# Editing a nanobody against an Immunity 22 family protein

The target is an Immunity 22 family protein from Gammaproteobacteria.

Target sequence: MIQCNSLTDLINLSIDKGDDLNCWIYTNISTWNNSPSSAKFFFIDEDEVYDMADDEVYETENGGYLPLTLRELDLYPWFESGTLVGVIENASITQAPGQNEVDRFIFAANYYREYDDFYDYPDTSA

Starting nanobody, numbered sequentially along the chain: QVQLVESGGGLVQAGGSLRLSCAASGSLSIFFMTGWYRQAPGKQRELVAAIFKRGRIHYADSVKGRFTLSRDNAKNTVYLQMNSLKPEDTAVYYCNVNRLVEYWGQGTQVTVSS

The structures and outcomes described here are all model predictions, and none has been tested by experiment.

## R54S + L100Y

R54S in CDR2 with L100Y in CDR3 is predicted to be tolerated, without a gain, so the starting design stays. Binder R54 forms salt bridges with target D19 and E89, hydrogen-bonds to the G82 backbone and lies against V85. Serine manages only a hydrogen bond to E89. At binder position 100, tyrosine trades leucine's contact with target I11 for a hydrogen bond and packing at N12, while binder N98 loses its bond to target E101. The tyrosine may compensate for the missing arginine, but their effects cannot be separated.

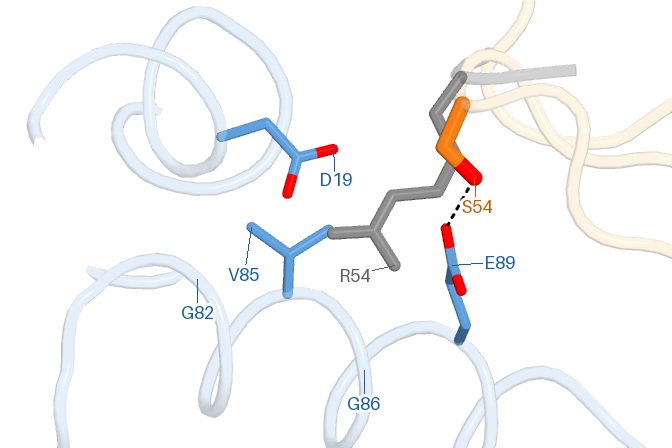
R54S near target D19, G82, V85 and E89, with the old side chain in gray, the new one in orange and target residues in blue. Each close-up shows one of several predicted models, with close polar atoms joined by dashes; some don't hold up in repeat predictions, and the text doesn't count them.

## K53V + L100H

Computed binding goes down sharply with K53V + L100H, and both edits are dropped. In the starting design, K53 in CDR2 only grazes target I15 and D16, and binder L100 rests on target I11. The edited nanobody cannot be placed reliably, leaving no new contacts to inspect. Removing a positive charge near an acidic surface could matter, though either edit might be responsible.

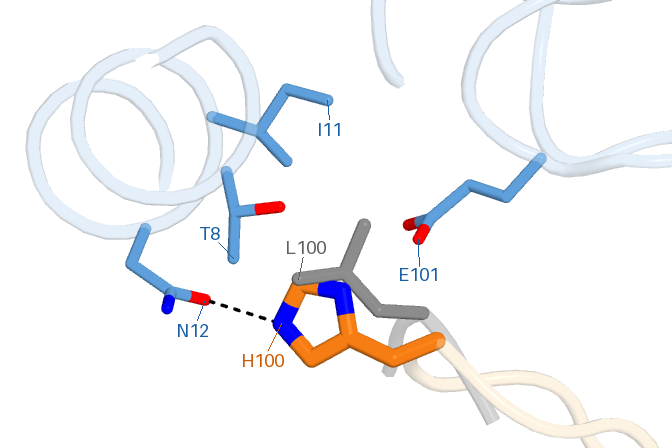
The site of L100H, with target T8, I11, N12 and E101.

## M33Q + R99Y

This pair underperforms the starting design in silico and is set aside. M33 in CDR1 sits against target S92, which glutamine hardly reaches. In CDR3, tyrosine preserves R99's contact with target I15 but gives up the salt bridge to D16 and the hydrogen bond to N12. The bond from binder N98 to target E101 also goes. Lost charge pairing and looser packing are both plausible causes.

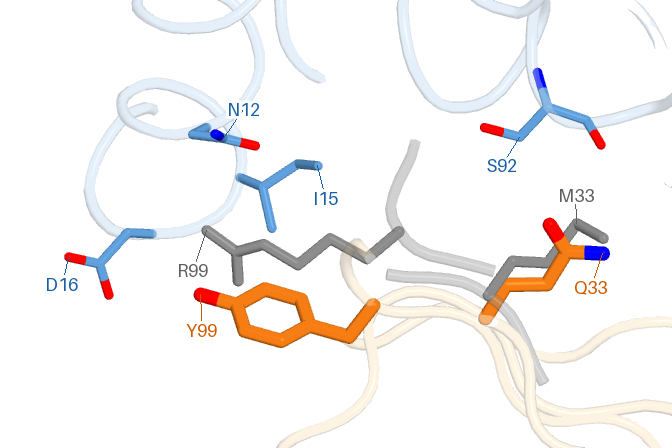
M33Q and R99Y beside target N12, I15, D16 and S92.

## L100K

L100K leaves computed binding about where it was and is not carried forward. Leucine's hydrophobic contact with target I11 gives way to a lysine that runs along target N12 and forms a salt bridge with D16. That looks like an even trade, perhaps because an exposed ion pair gains little over the same charges in water.

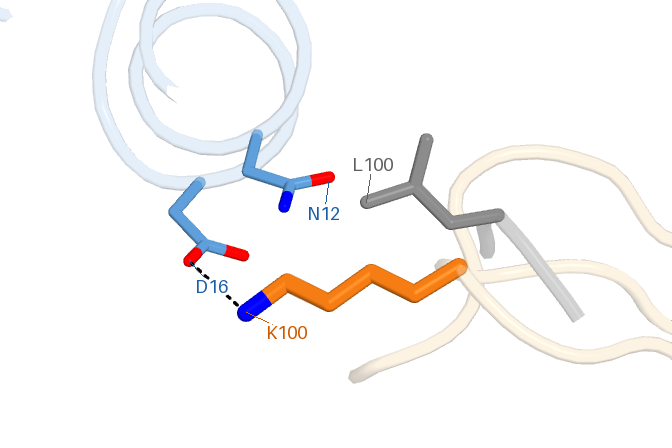
L100K near target N12 and D16, with the old binder laid onto the new pose.

## E102M

The CDR3 edit E102M is predicted to be tolerated but no better, so the starting sequence remains the best design so far. The glutamate leans on target P97, whereas methionine lies against Q95. Binder framework residue R45 picks up a contact with target P97, and binder N98 loses its hydrogen bond to target E101. These exchanges appear to cancel.

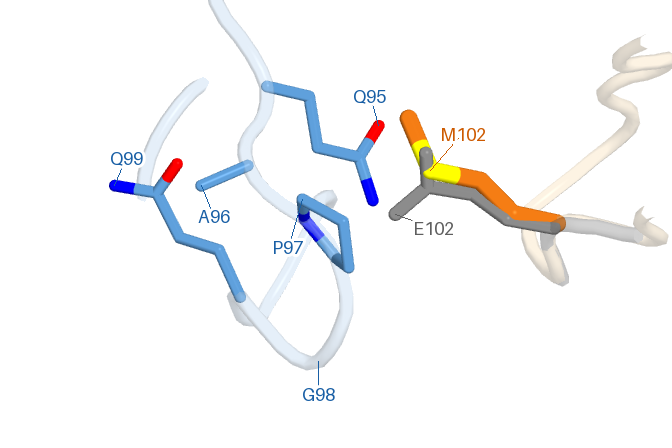
E102M alongside the target loop from Q95 to Q99.

## F52M

F52M in CDR2 is computed to be unfavorable and is not kept. Phenylalanine covers target E89 and I93, while methionine reaches only I93, and the nanobody moves. New contacts appear, including a salt bridge from binder R99 to target E101, but binder M33, L47 and R54 come away from target S92, I93 and V85, respectively. A flat, rigid ring probably seats the binder on this surface better than a flexible chain does.

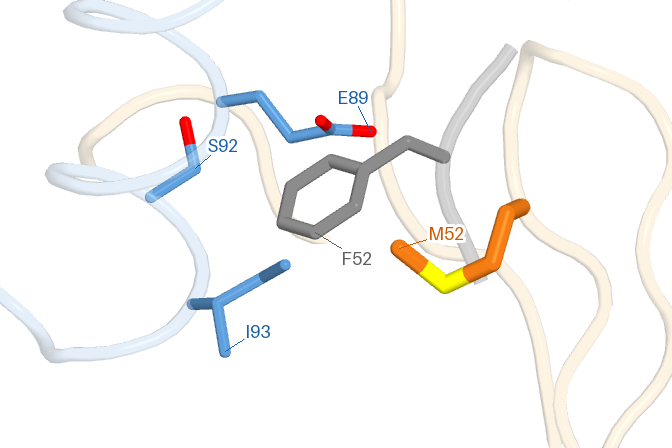
F52M with target E89, S92 and I93.

## F32W + N98F

Together, F32W and N98F are predicted to be severely damaging, and neither is retained. F32 in CDR1 normally nestles among target I15, I88 and E89, and N98 in CDR3 hydrogen-bonds to target E101. No dependable complex emerges after the edits. Tryptophan may be too large for its site, and phenylalanine cannot replace asparagine's hydrogen bond, but the blame cannot be divided between them.

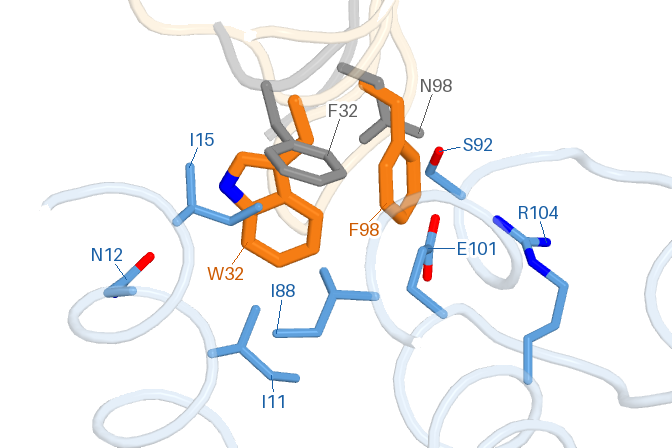
The sites of F32W and N98F, with target residues including I15, I88, S92 and E101.

## K53R + V101F

With K53R + V101F, computed binding goes down, and the starting design stands. Where the lysine only brushes the target, arginine lies against I15 and hydrogen-bonds to its backbone. Binder position 101, in CDR3, makes no lasting target contact as either valine or phenylalanine. Meanwhile binder R54 loses its packing against target E89, and binder N98 its bond to target E101. Either edit could be unsettling its loop enough to outweigh the local gain.

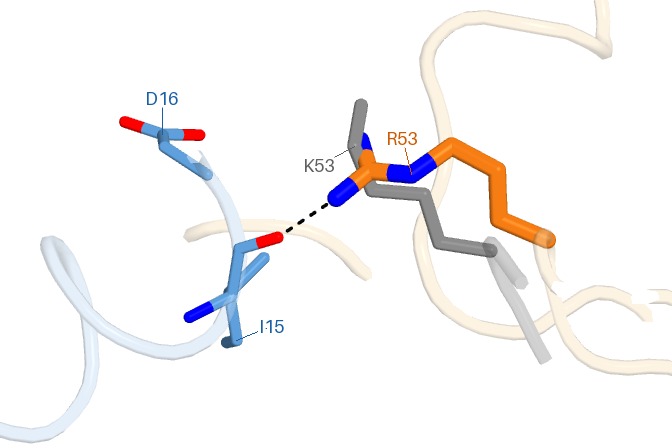
K53R next to target I15 and D16.

## F32Y

F32Y is computed to be strongly unfavorable and is discarded. A single added hydroxyl, on the ring that sits among target I15, I88 and E89, leaves the nanobody without a trustworthy placement. The likely reading is that this largely hydrophobic site has neither room for the hydroxyl nor a well-placed partner to repay the cost of burying it.

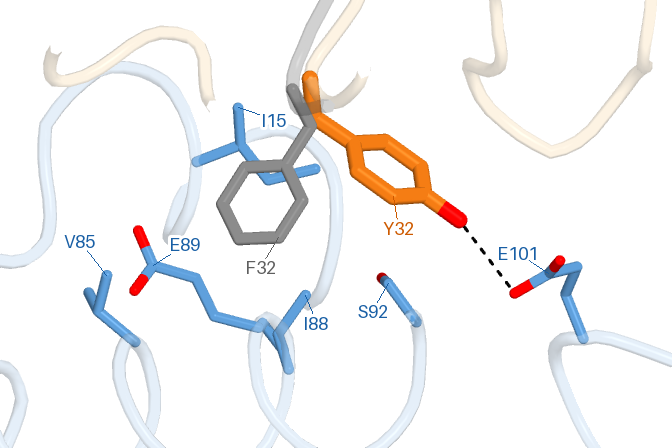
The site of F32Y, with target residues including I15, V85, I88 and E89.

## I30D + E102D

I30D + E102D outperforms the starting design in silico and becomes the best design so far. The contacts explain little of this. Position 30 in CDR1 has no consistent target contact before or after. Binder D102 gives up the glutamate's contact with target P97 and sits near target E101, a like charge. The visible gain is a hydrogen bond from binder R99 to the backbone of target N12. An effect on loop conformation is possible, from either edit or both.

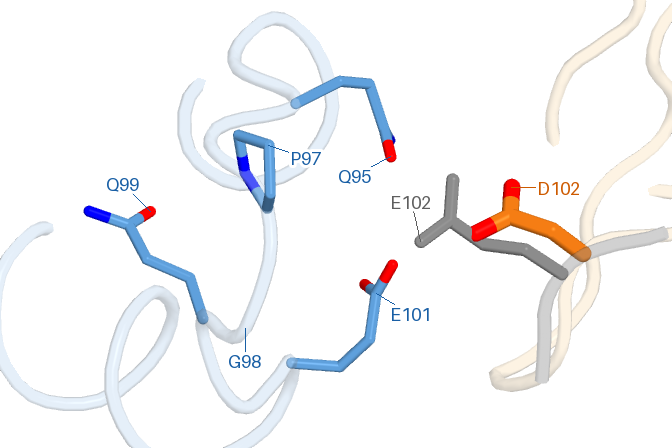
E102D with target Q95, P97, G98, Q99 and E101.

## I57T

Adding I57T in CDR2 is predicted to be advantageous, so the best design so far now carries I30D + E102D + I57T. Neither isoleucine nor threonine holds a contact with the target, but the surroundings change. Binder K53 gains a hydrogen bond to the backbone of target D16, binder R56 gains one to target N90, and binder F32 reaches target V85. In CDR3, N98 and R99 lose their hydrogen bonds to target E101 and N12. The benefit seems indirect, perhaps through how CDR2 presents its side chains.

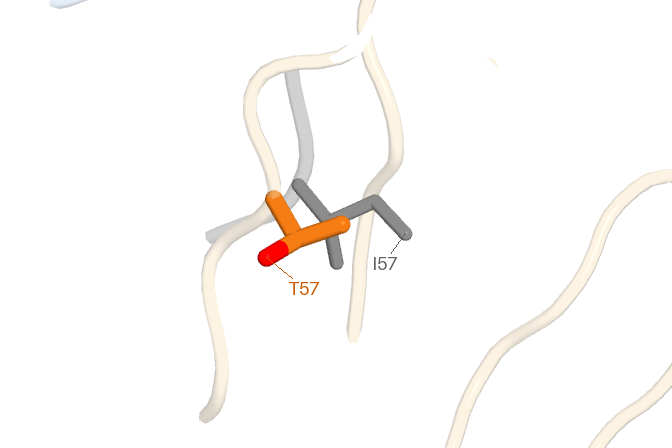
I57T, with no target residue close enough to be drawn.

## R54W + R56H

Computed binding goes down steeply from the best design so far with R54W + R56H, and the arginines stay. Between them they supply salt bridges to target D19 and E89 and hydrogen bonds to N90 and the G82 backbone. Tryptophan instead lies over target D16 and D19 and bonds to the I15 backbone, while histidine hydrogen-bonds to E89. The nanobody shifts, and its framework residues Y37 and L47 lose contacts with target T94, P97 and Q95. Largely neutral rings seem a poor substitute for positive charge at this acidic patch.

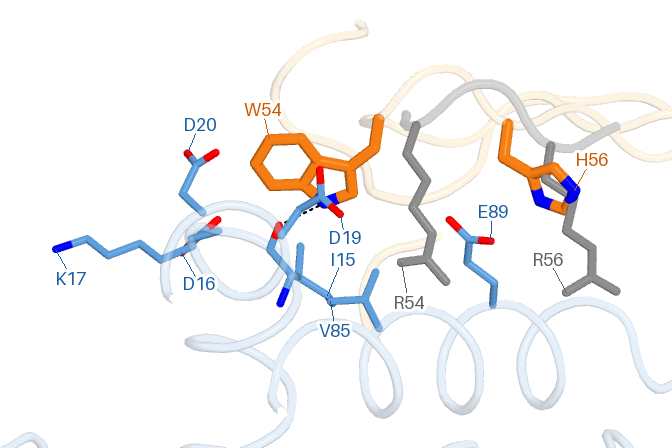
R54W and R56H among target residues including I15, D16, D19 and E89.

## R54S + R56N

R54S + R56N underperforms in silico by a wide margin and is also dropped. Serine and asparagine both hydrogen-bond to target E89, but the arginines' salt bridges are gone, and a new one from binder K53 to target D16 does not rescue the design. R54S is tolerated alongside L100Y, where binder R56 remains, so losing both charges may be what hurts most. The two designs differ elsewhere too, which keeps that inference tentative.

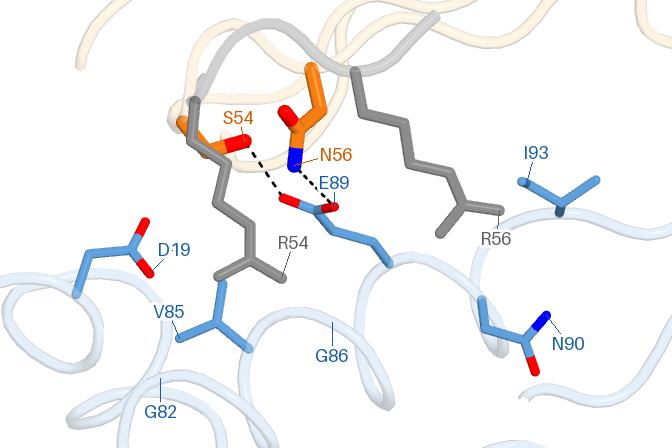
R54S and R56N with target residues including D19, G82, E89 and N90.

## F52L

F52L is predicted to be highly damaging, so phenylalanine stays. In the best design so far the ring spans target E89, S92 and I93, and leucine misses S92. Binder L47 and Y37 also lose their packing against target I93 and Q95, although binder K53 gains contacts with target I15 and E89. Taken with F52M, this suggests that the position needs a broad aromatic face as well as hydrophobicity.

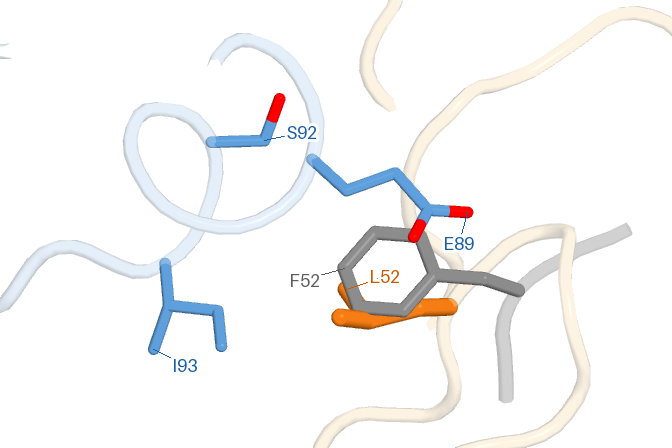
F52L beside target E89, S92 and I93.

## F32M

Computed binding goes down with F32M, which is not adopted. Methionine retains the ring's contacts with target I15, I88 and E89 and exchanges V85 for S92. The binder settles differently, however, with its Y37 leaving target Q95 and P97 and its L47 losing a backbone hydrogen bond to Q95. A flexible chain can apparently occupy the site without holding the same orientation.

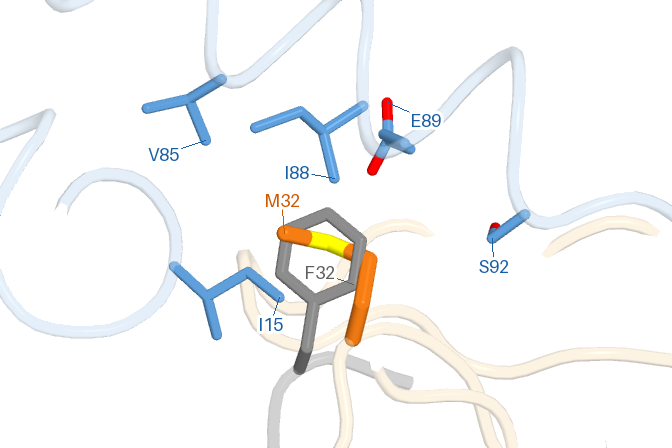
F32M among target I15, V85, I88, E89 and S92.

## R56Y

R56Y is computed to be unfavorable, leaving the best design so far unchanged. Tyrosine still lies against target E89 but makes neither arginine's salt bridge to it nor the hydrogen bond to N90. Binder R99 gains contacts with target N12 and I15, while the framework loosens at target Q95. Since binder R54 is unedited, this design points to a contribution from R56 itself, probably through charge and reach.

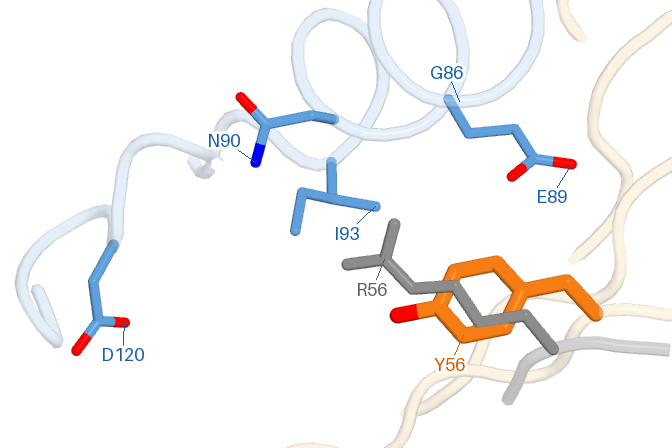
R56Y with target G86, E89, N90, I93 and D120.

## F32H

The F32H design underperforms in silico and is set aside. Histidine touches target I15 and hydrogen-bonds to S92, but lacks phenylalanine's contacts with V85, I88 and E89. Polar gains elsewhere, including a restored bond from binder N98 to target E101, do not make up the difference. A smaller, more polar ring presumably covers these aliphatic side chains less well.

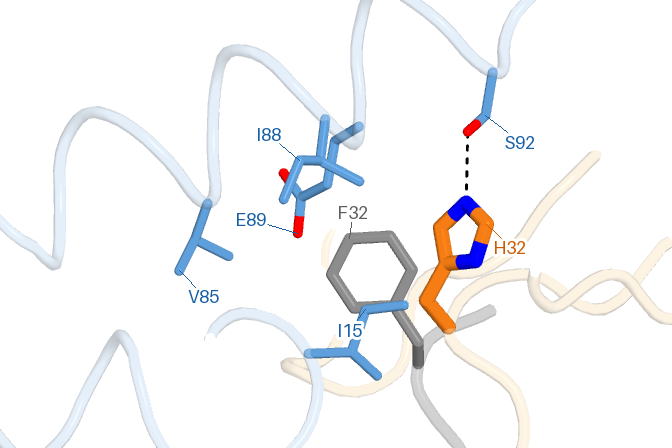
F32H near target I15, V85, I88, E89 and S92.

## F32M + D102A

F32M + D102A is computed to be very unfavorable, and neither edit is kept. Methionine again exchanges target V85 for S92, and the binder moves, losing framework contacts with target Q95 and P97. Alanine removes the like charge near target E101 and bonds to that residue through its own backbone, which looks helpful. Yet the drop is larger than with F32M alone, suggesting that binder D102, at least in this setting, contributes something its contacts do not reveal.

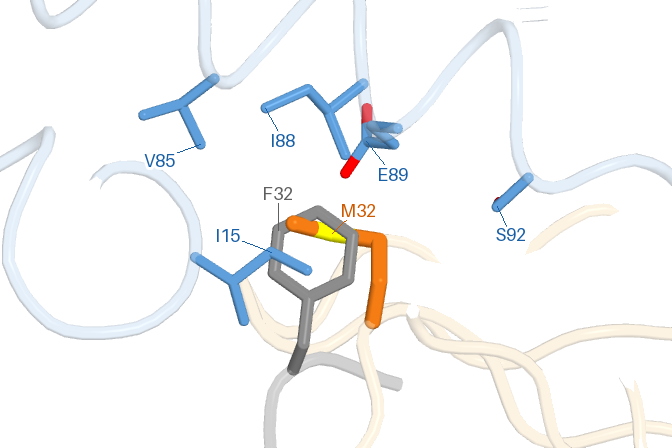
The F32M edit of this pair, with target I15, V85, I88, E89 and S92.

## M33R

M33R is predicted to be damaging and is not carried forward. Arginine replaces methionine's packing against target S92 with a hydrogen bond to its backbone. Despite gains in CDR3 at target I11 and N12, binder F32 loses target V85, and binder Y37 loses T94 and Q95. A nonpolar side chain seems to suit this position better, which also fits the design containing M33Q.

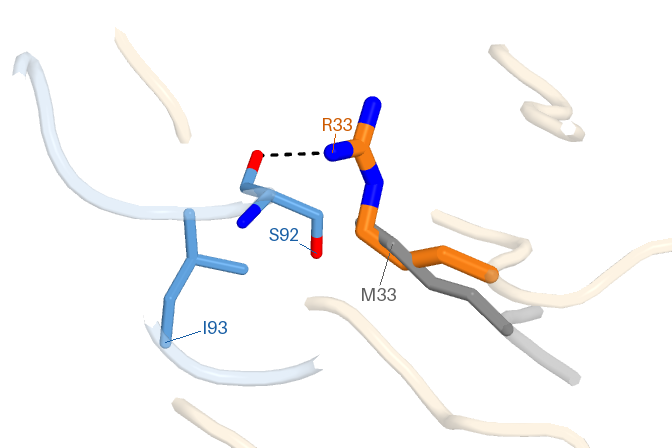
M33R next to target S92 and I93.

## The final design: I30D + I57T + E102D

The best design overall carries I30D + I57T + E102D. It far outperforms the starting nanobody in silico, and its interface is predicted with confidence.

Final sequence: QVQLVESGGGLVQAGGSLRLSCAASGSLSDFFMTGWYRQAPGKQRELVAAIFKRGRTHYADSVKGRFTLSRDNAKNTVYLQMNSLKPEDTAVYYCNVNRLVDYWGQGTQVTVSS

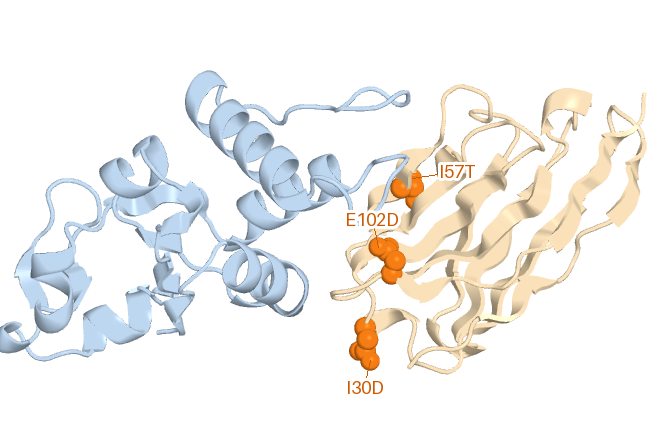
The whole final complex, with the target in pale blue, the binder in pale orange and the side chains that differ from the start as orange spheres.

## What this target wants from a binder

The predictions favor phenylalanine at binder positions 32 and 52. F32 fits among target I15, V85, I88 and E89, and F52 covers target E89, S92 and I93. Every replacement tried at either position lowers computed binding, even ones as conservative as F32Y and F52L. Beside them, binder position 33 appears best as methionine, resting on target S92.

Around this core, the predictions favor long, positively charged side chains facing the target's acids. Binder R54 pairs with target D19 and E89, binder R56 with target E89, and binder R99 with target D16. The case is clearest for R56, the only one edited alone, and replacing R54 and R56 together is especially costly.

The framework takes part too, with binder Y37, L47 and W104 lying along the target loop from I93 to P97. Many unfavorable designs loosen these contacts, so they seem worth preserving. Binder positions 100 and 102 are more forgiving, accepting lysine and methionine respectively.

The predicted gains come from small polar or acidic residues at binder positions 30, 57 and 102, which make little direct contact, with only I57T shown to help on its own. The predictions therefore favor keeping the aromatic core and its arginines, adjusting the loop residues around them, and avoiding trades of core packing or salt bridges for isolated hydrogen bonds.